Biochemist: The target is a response regulator receiver protein from Novosphingobium: MERTTPTVLVIDDVAEIVEELLTLLSLREISATGAHSLDGAIGALENAPQIRVIACDVRLGKESGFDICDRIRTHPRLKARNFAYIFISGDPMRLNQASHLPKHSILTKPVEPRALIELLREKLDAMRTIG

The starting nanobody, numbered sequentially along its chain, is: QVQLVESGGGLVQAGGSLRLSCAASGYTDSIEVMGWFRQAPGKEREGVAAMRLRDGRTLYADSVKGRFTISRDKGKNTVYLQMDSLKPEDTATYYCAALIFDDESYFHWHWGQGTQVTVSS

All structures and binding effects here are computed, not measured.

Would the binder swaps A50P and L99W be a gain or a loss for binding?

Structural biologist: A large predicted loss. In the starting binder, L99 in CDR3 rests against the target's helical L22, while A50 in CDR2 grazes target T23. This candidate has no reliable pose, so its contacts are unknown. Tryptophan may be too bulky, or proline may distort the backbone.

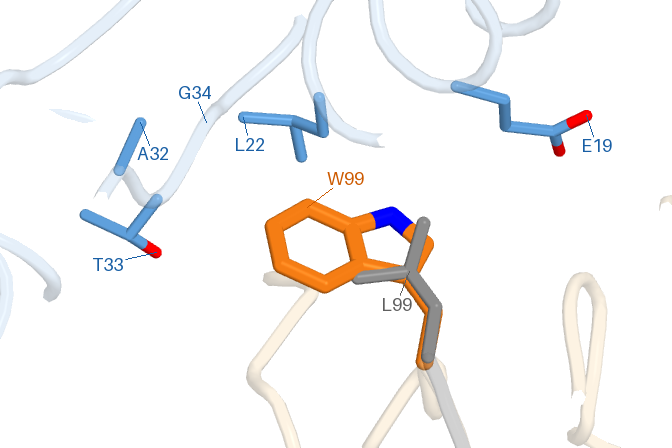
L99W overlaid on the earlier pose near target E19, L22 and T33, with the old side chain gray, the new one orange and target residues blue. Dashes in these pictures mark polar contacts in a single prediction; only those that persist from model to model count as bonds in the text.

Biochemist: Characterise the effect of R54G with S105M.

Structural biologist: Unfavourable: predicted binding suffers badly. Glycine cannot keep the salt bridge from R54 in CDR2 to target E16. Methionine may also crowd the spot where S105 skims target A35 and G40, though no dependable complex emerges to show it.

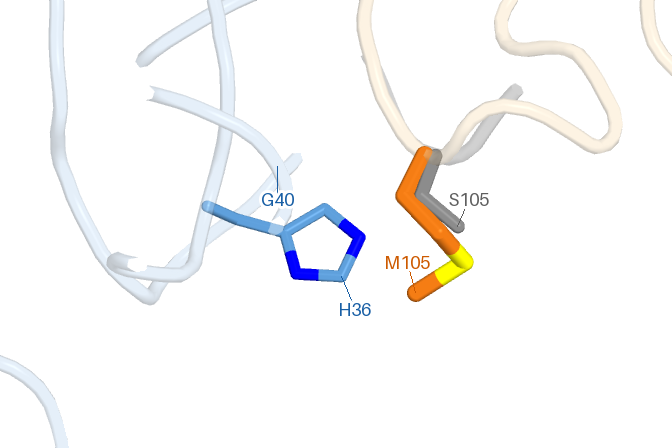
S105M beside target H36 and G40.

Biochemist: True or false: L99R with W109Y makes a weaker binder.

Structural biologist: True, it is predicted to be far weaker, with its placement uncertain. Arginine brings a charge to the hydrophobic contact with target L22, and tyrosine shrinks the ring that lies against target S26. Either could be costly.

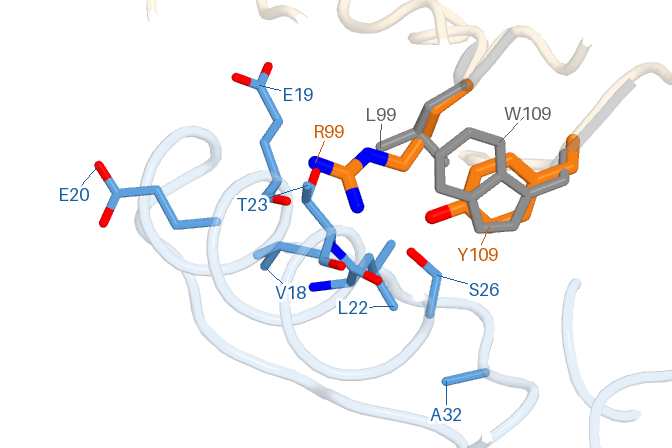
L99R and W109Y overlaid on the earlier pose near target L22, T23 and S26.

Biochemist: Would L99Y with F101M be a gain or a loss?

Structural biologist: A heavy computed loss, leaving no trustworthy pose. Tyrosine may fit beside target L22 less neatly than leucine, while methionine replaces the ring that meets target H36 with a flexible chain.

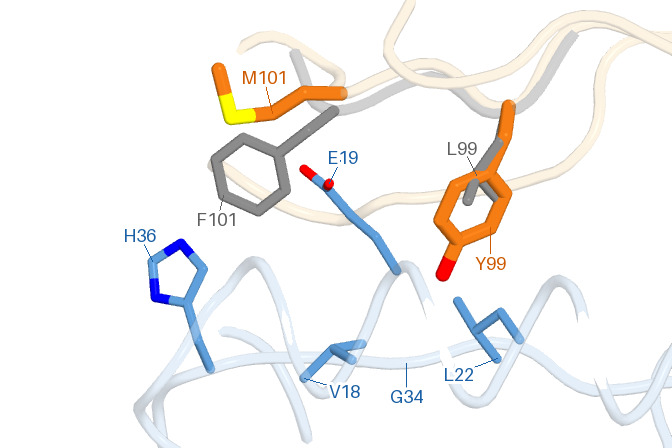
L99Y and F101M overlaid on the earlier pose near target L22 and H36.

Biochemist: How would you characterise L99S with S105L?

Structural biologist: Very unfavourable for predicted binding, and the new contacts cannot be assigned. Serine offers target L22 little hydrophobic surface, and leucine adds bulk near target A35. Larger, charged and smaller replacements for L99 all fare poorly, suggesting that leucine fits well, although each comes with a second swap.

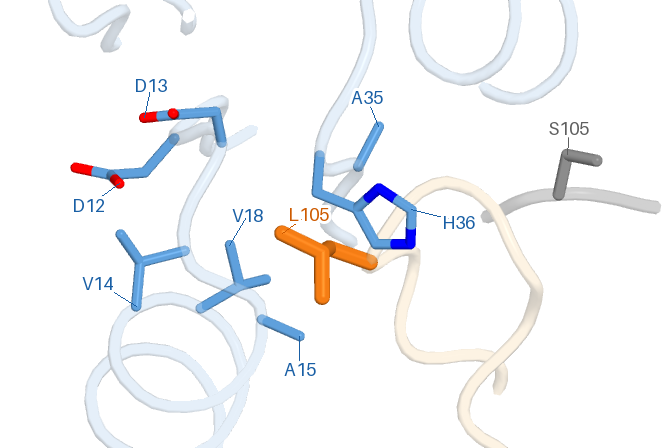
S105L overlaid on the earlier pose near target A15, A35 and H36.

Biochemist: True or false: R54G with F107R weakens binding.

Structural biologist: True, severely so in the prediction, which settles on no clear arrangement. F107 in CDR3 nestles among target A15, V18, E19, L22, G34 and H36, and its backbone hydrogen-bonds to T33 and G34. Arginine probably suits that partly hydrophobic site poorly, and glycine again removes the charge facing target E16.

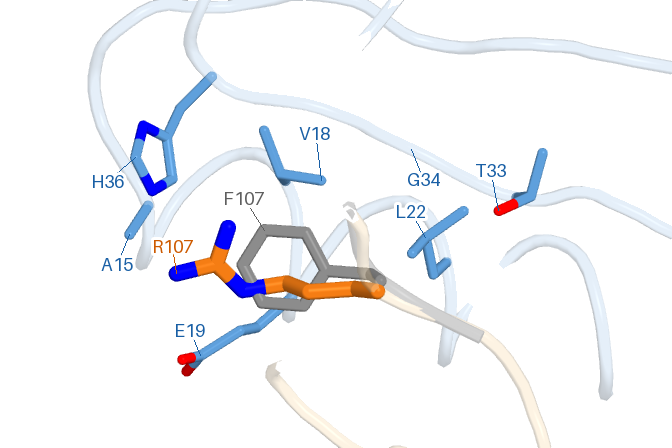
F107R overlaid on the earlier pose near target V18, L22 and G34.

Biochemist: Is R54K with E104G a gain or a loss?

Structural biologist: A predicted gain, so this replaces the starting design as the current lead. Lysine keeps the salt bridge to target E16, and binder position 104 has no lasting contact before or after. The contacts don't explain the gain, though shedding a negative charge might help against this acidic surface.

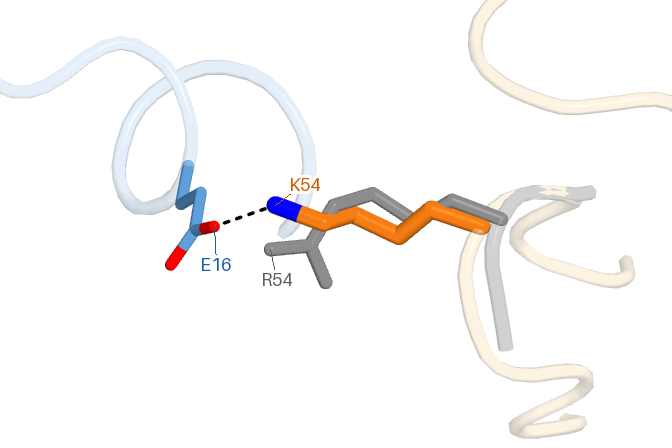
R54K beside target E16.

Biochemist: Characterise L59I with Y106G, made on that lead.

Structural biologist: Unfavourable: modelled binding drops sharply, with no reliable pose. Y106 lies against the target helix at G43, A44 and N47, and hydrogen-bonds to N47. Glycine removes that whole side chain. Isoleucine's different branching may also disturb the fit of L59 against target T23 and L27.

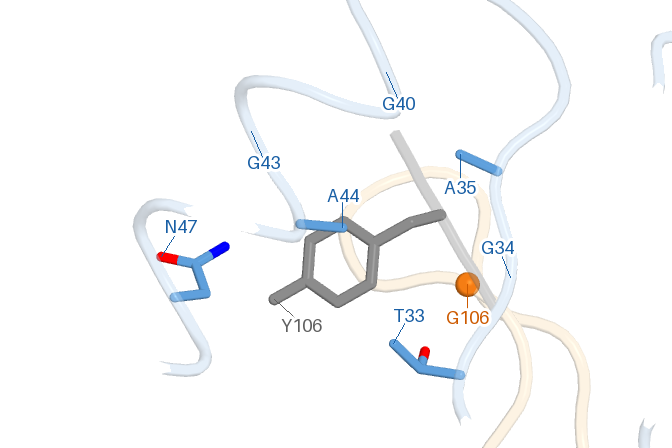
Y106G beside target G43, A44 and N47.

Biochemist: True or false: Y106F with F107N gives a weaker binder.

Structural biologist: True, it is expected to be much weaker, and its position is unresolved. Phenylalanine lacks the hydroxyl that presumably bonds to target N47, while small, polar asparagine seems a poor substitute for a ring against target V18 and L22.

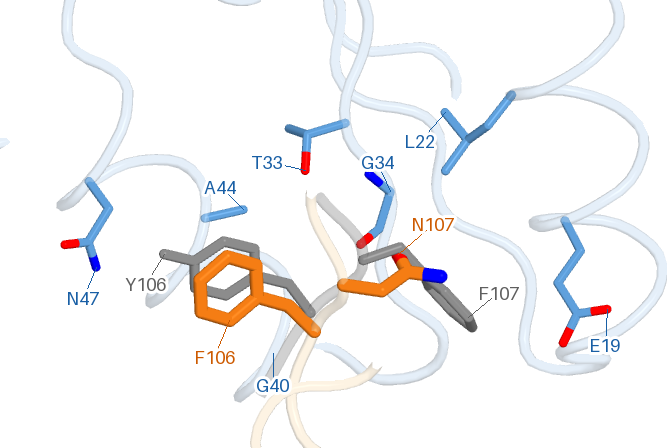
Y106F and F107N overlaid on the earlier pose near target L22, G34 and N47.

Biochemist: Would V33L with F101Y be a gain or a loss?

Structural biologist: A large loss, as computed. V33 in CDR1 only brushes target T23, and F101 leans on target H36. Both swaps add bulk, so crowding is plausible, but there is no credible complex to confirm it.

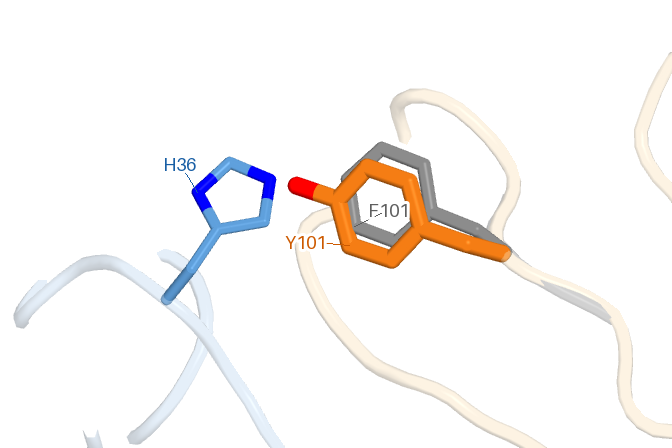
F101Y overlaid on the earlier pose near target H36.

Biochemist: What is the effect of K54R with H108K?

Structural biologist: Neutral: predicted binding is about the same, and the current lead stays. The restored arginine presses against target E16 and forms salt bridges with both E16 and E19, whereas lysine bridges only to E16. Binder position 108 grazes target T33 either way. An extra salt bridge need not make a better candidate.

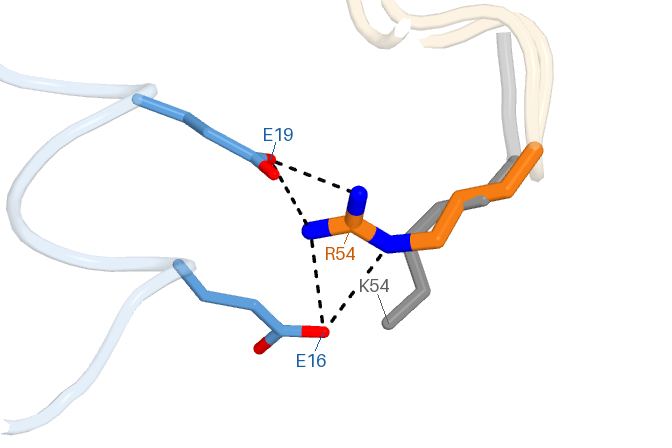
K54R beside target E16 and E19.

Biochemist: True or false: F101L with D103S weakens binding.

Structural biologist: False, it is predicted to bind more strongly and becomes the current lead. Leucine keeps the contact with target H36, so a ring seems unnecessary there. Binder position 103 loses a negative charge and still makes no stable contact. Elsewhere, binder V33 and R52 now meet target E19, with R52 adding a salt bridge, while F107 eases off target H36. Neither swap can be credited alone.

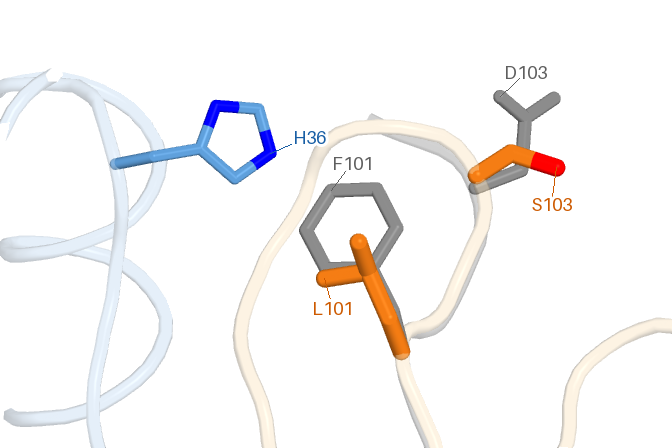
F101L and D103S with target H36.

Biochemist: Would adding E32K and S105G be a gain or a loss?

Structural biologist: A computed gain, and both swaps join the current lead. E32 in CDR1 sits against target E19, putting like charges together. Lysine keeps the contact and probably relieves the repulsion, though it forms no salt bridge. G105 skims target A35, H36 and G40 as serine does. The contacts that binder V33 and R52 have just gained with E19 fade, so they appear dispensable.

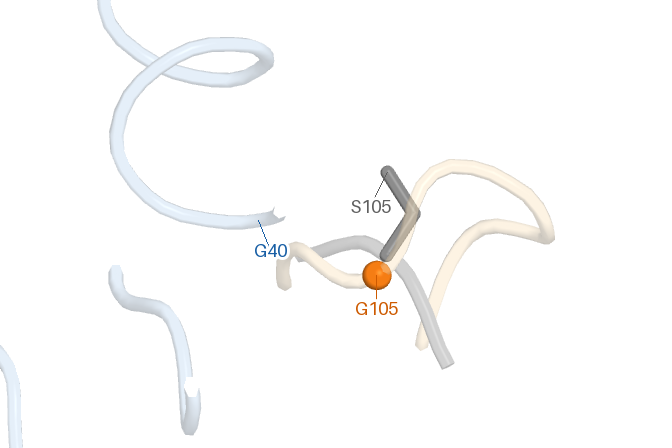
S105G beside target G40.

Biochemist: Characterise the effect of I100T with F107L.

Structural biologist: Unfavourable: predicted binding suffers. L107 keeps the backbone hydrogen bonds to target T33 and G34 and still rests on G34 and H36, but loses phenylalanine's packing against A15, V18, E19 and L22. Binder position 100 has no persistent contact in either form.

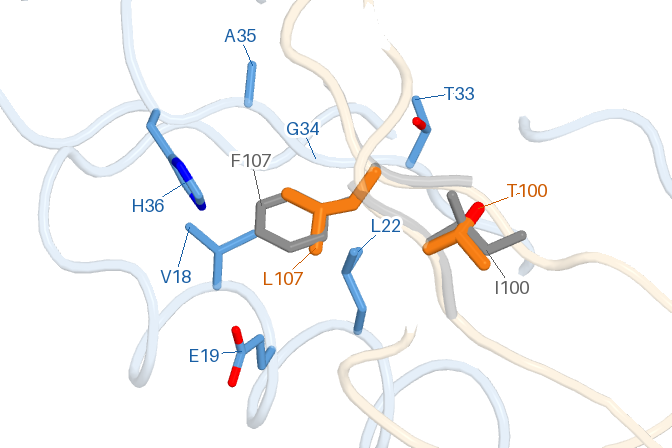
F107L and I100T with target V18, L22, G34 and H36.

Biochemist: True or false: V33A with F107L makes a weaker binder than the current lead.

Structural biologist: True, modelled binding weakens. Alanine still brushes target T23 but no longer reaches E19, and L107 loses the same helix contacts. Two setbacks sharing F107L point toward the missing ring, although that swap never appears alone.

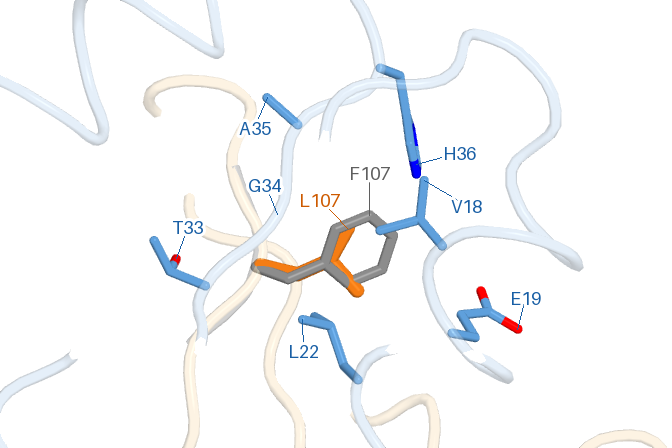
F107L beside target V18, E19, L22 and G34.

Biochemist: Which design is best overall?

Structural biologist: The current lead, carrying E32K, R54K, F101L, D103S, E104G and S105G. It is predicted to bind far better than the starting design, with a confidently modelled interface: QVQLVESGGGLVQAGGSLRLSCAASGYTDSIKVMGWFRQAPGKEREGVAAMRLKDGRTLYADSVKGRFTISRDKGKNTVYLQMDSLKPEDTATYYCAALILDSGGYFHWHWGQGTQVTVSS

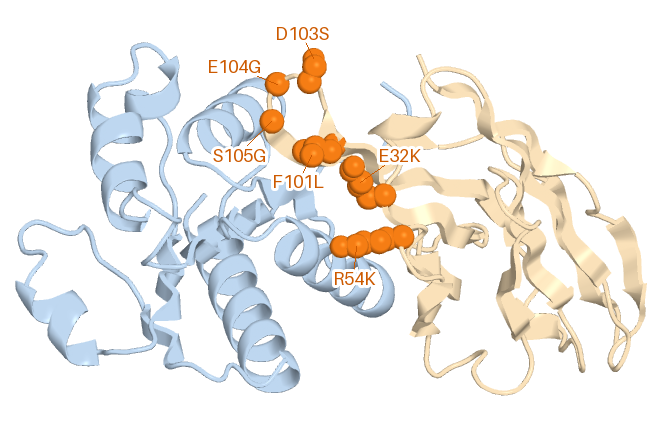
The whole final complex, with the target pale blue, the binder pale orange and side chains that differ from the start as orange spheres.

Biochemist: What does this target want from a binder?

Structural biologist: The predictions favour a CDR3 with phenylalanine at 107, spanning the target's V18 and L22 helix and its T33 and G34 strand. Around it, they favour tyrosine at 106 for target N47, and leucines at 99 and 101 for target L22 and H36. Binder L59 and W109 stay against target L27 and S26, while framework F37 and the G47 backbone also engage S26.

Facing the target's acidic E16, E19 and E20, they favour positive side chains, here K54, K32 and R52, with arginine apparently also acceptable at 54. Small, uncharged residues at binder positions 103 to 105 accompany the gains.

They argue against replacing L99, stripping the rings at 106 or 107, losing the charge at 54, adding bulk at 105, or leaving an acid beside target E19. Because every candidate pairs two swaps, each of these preferences remains an inference.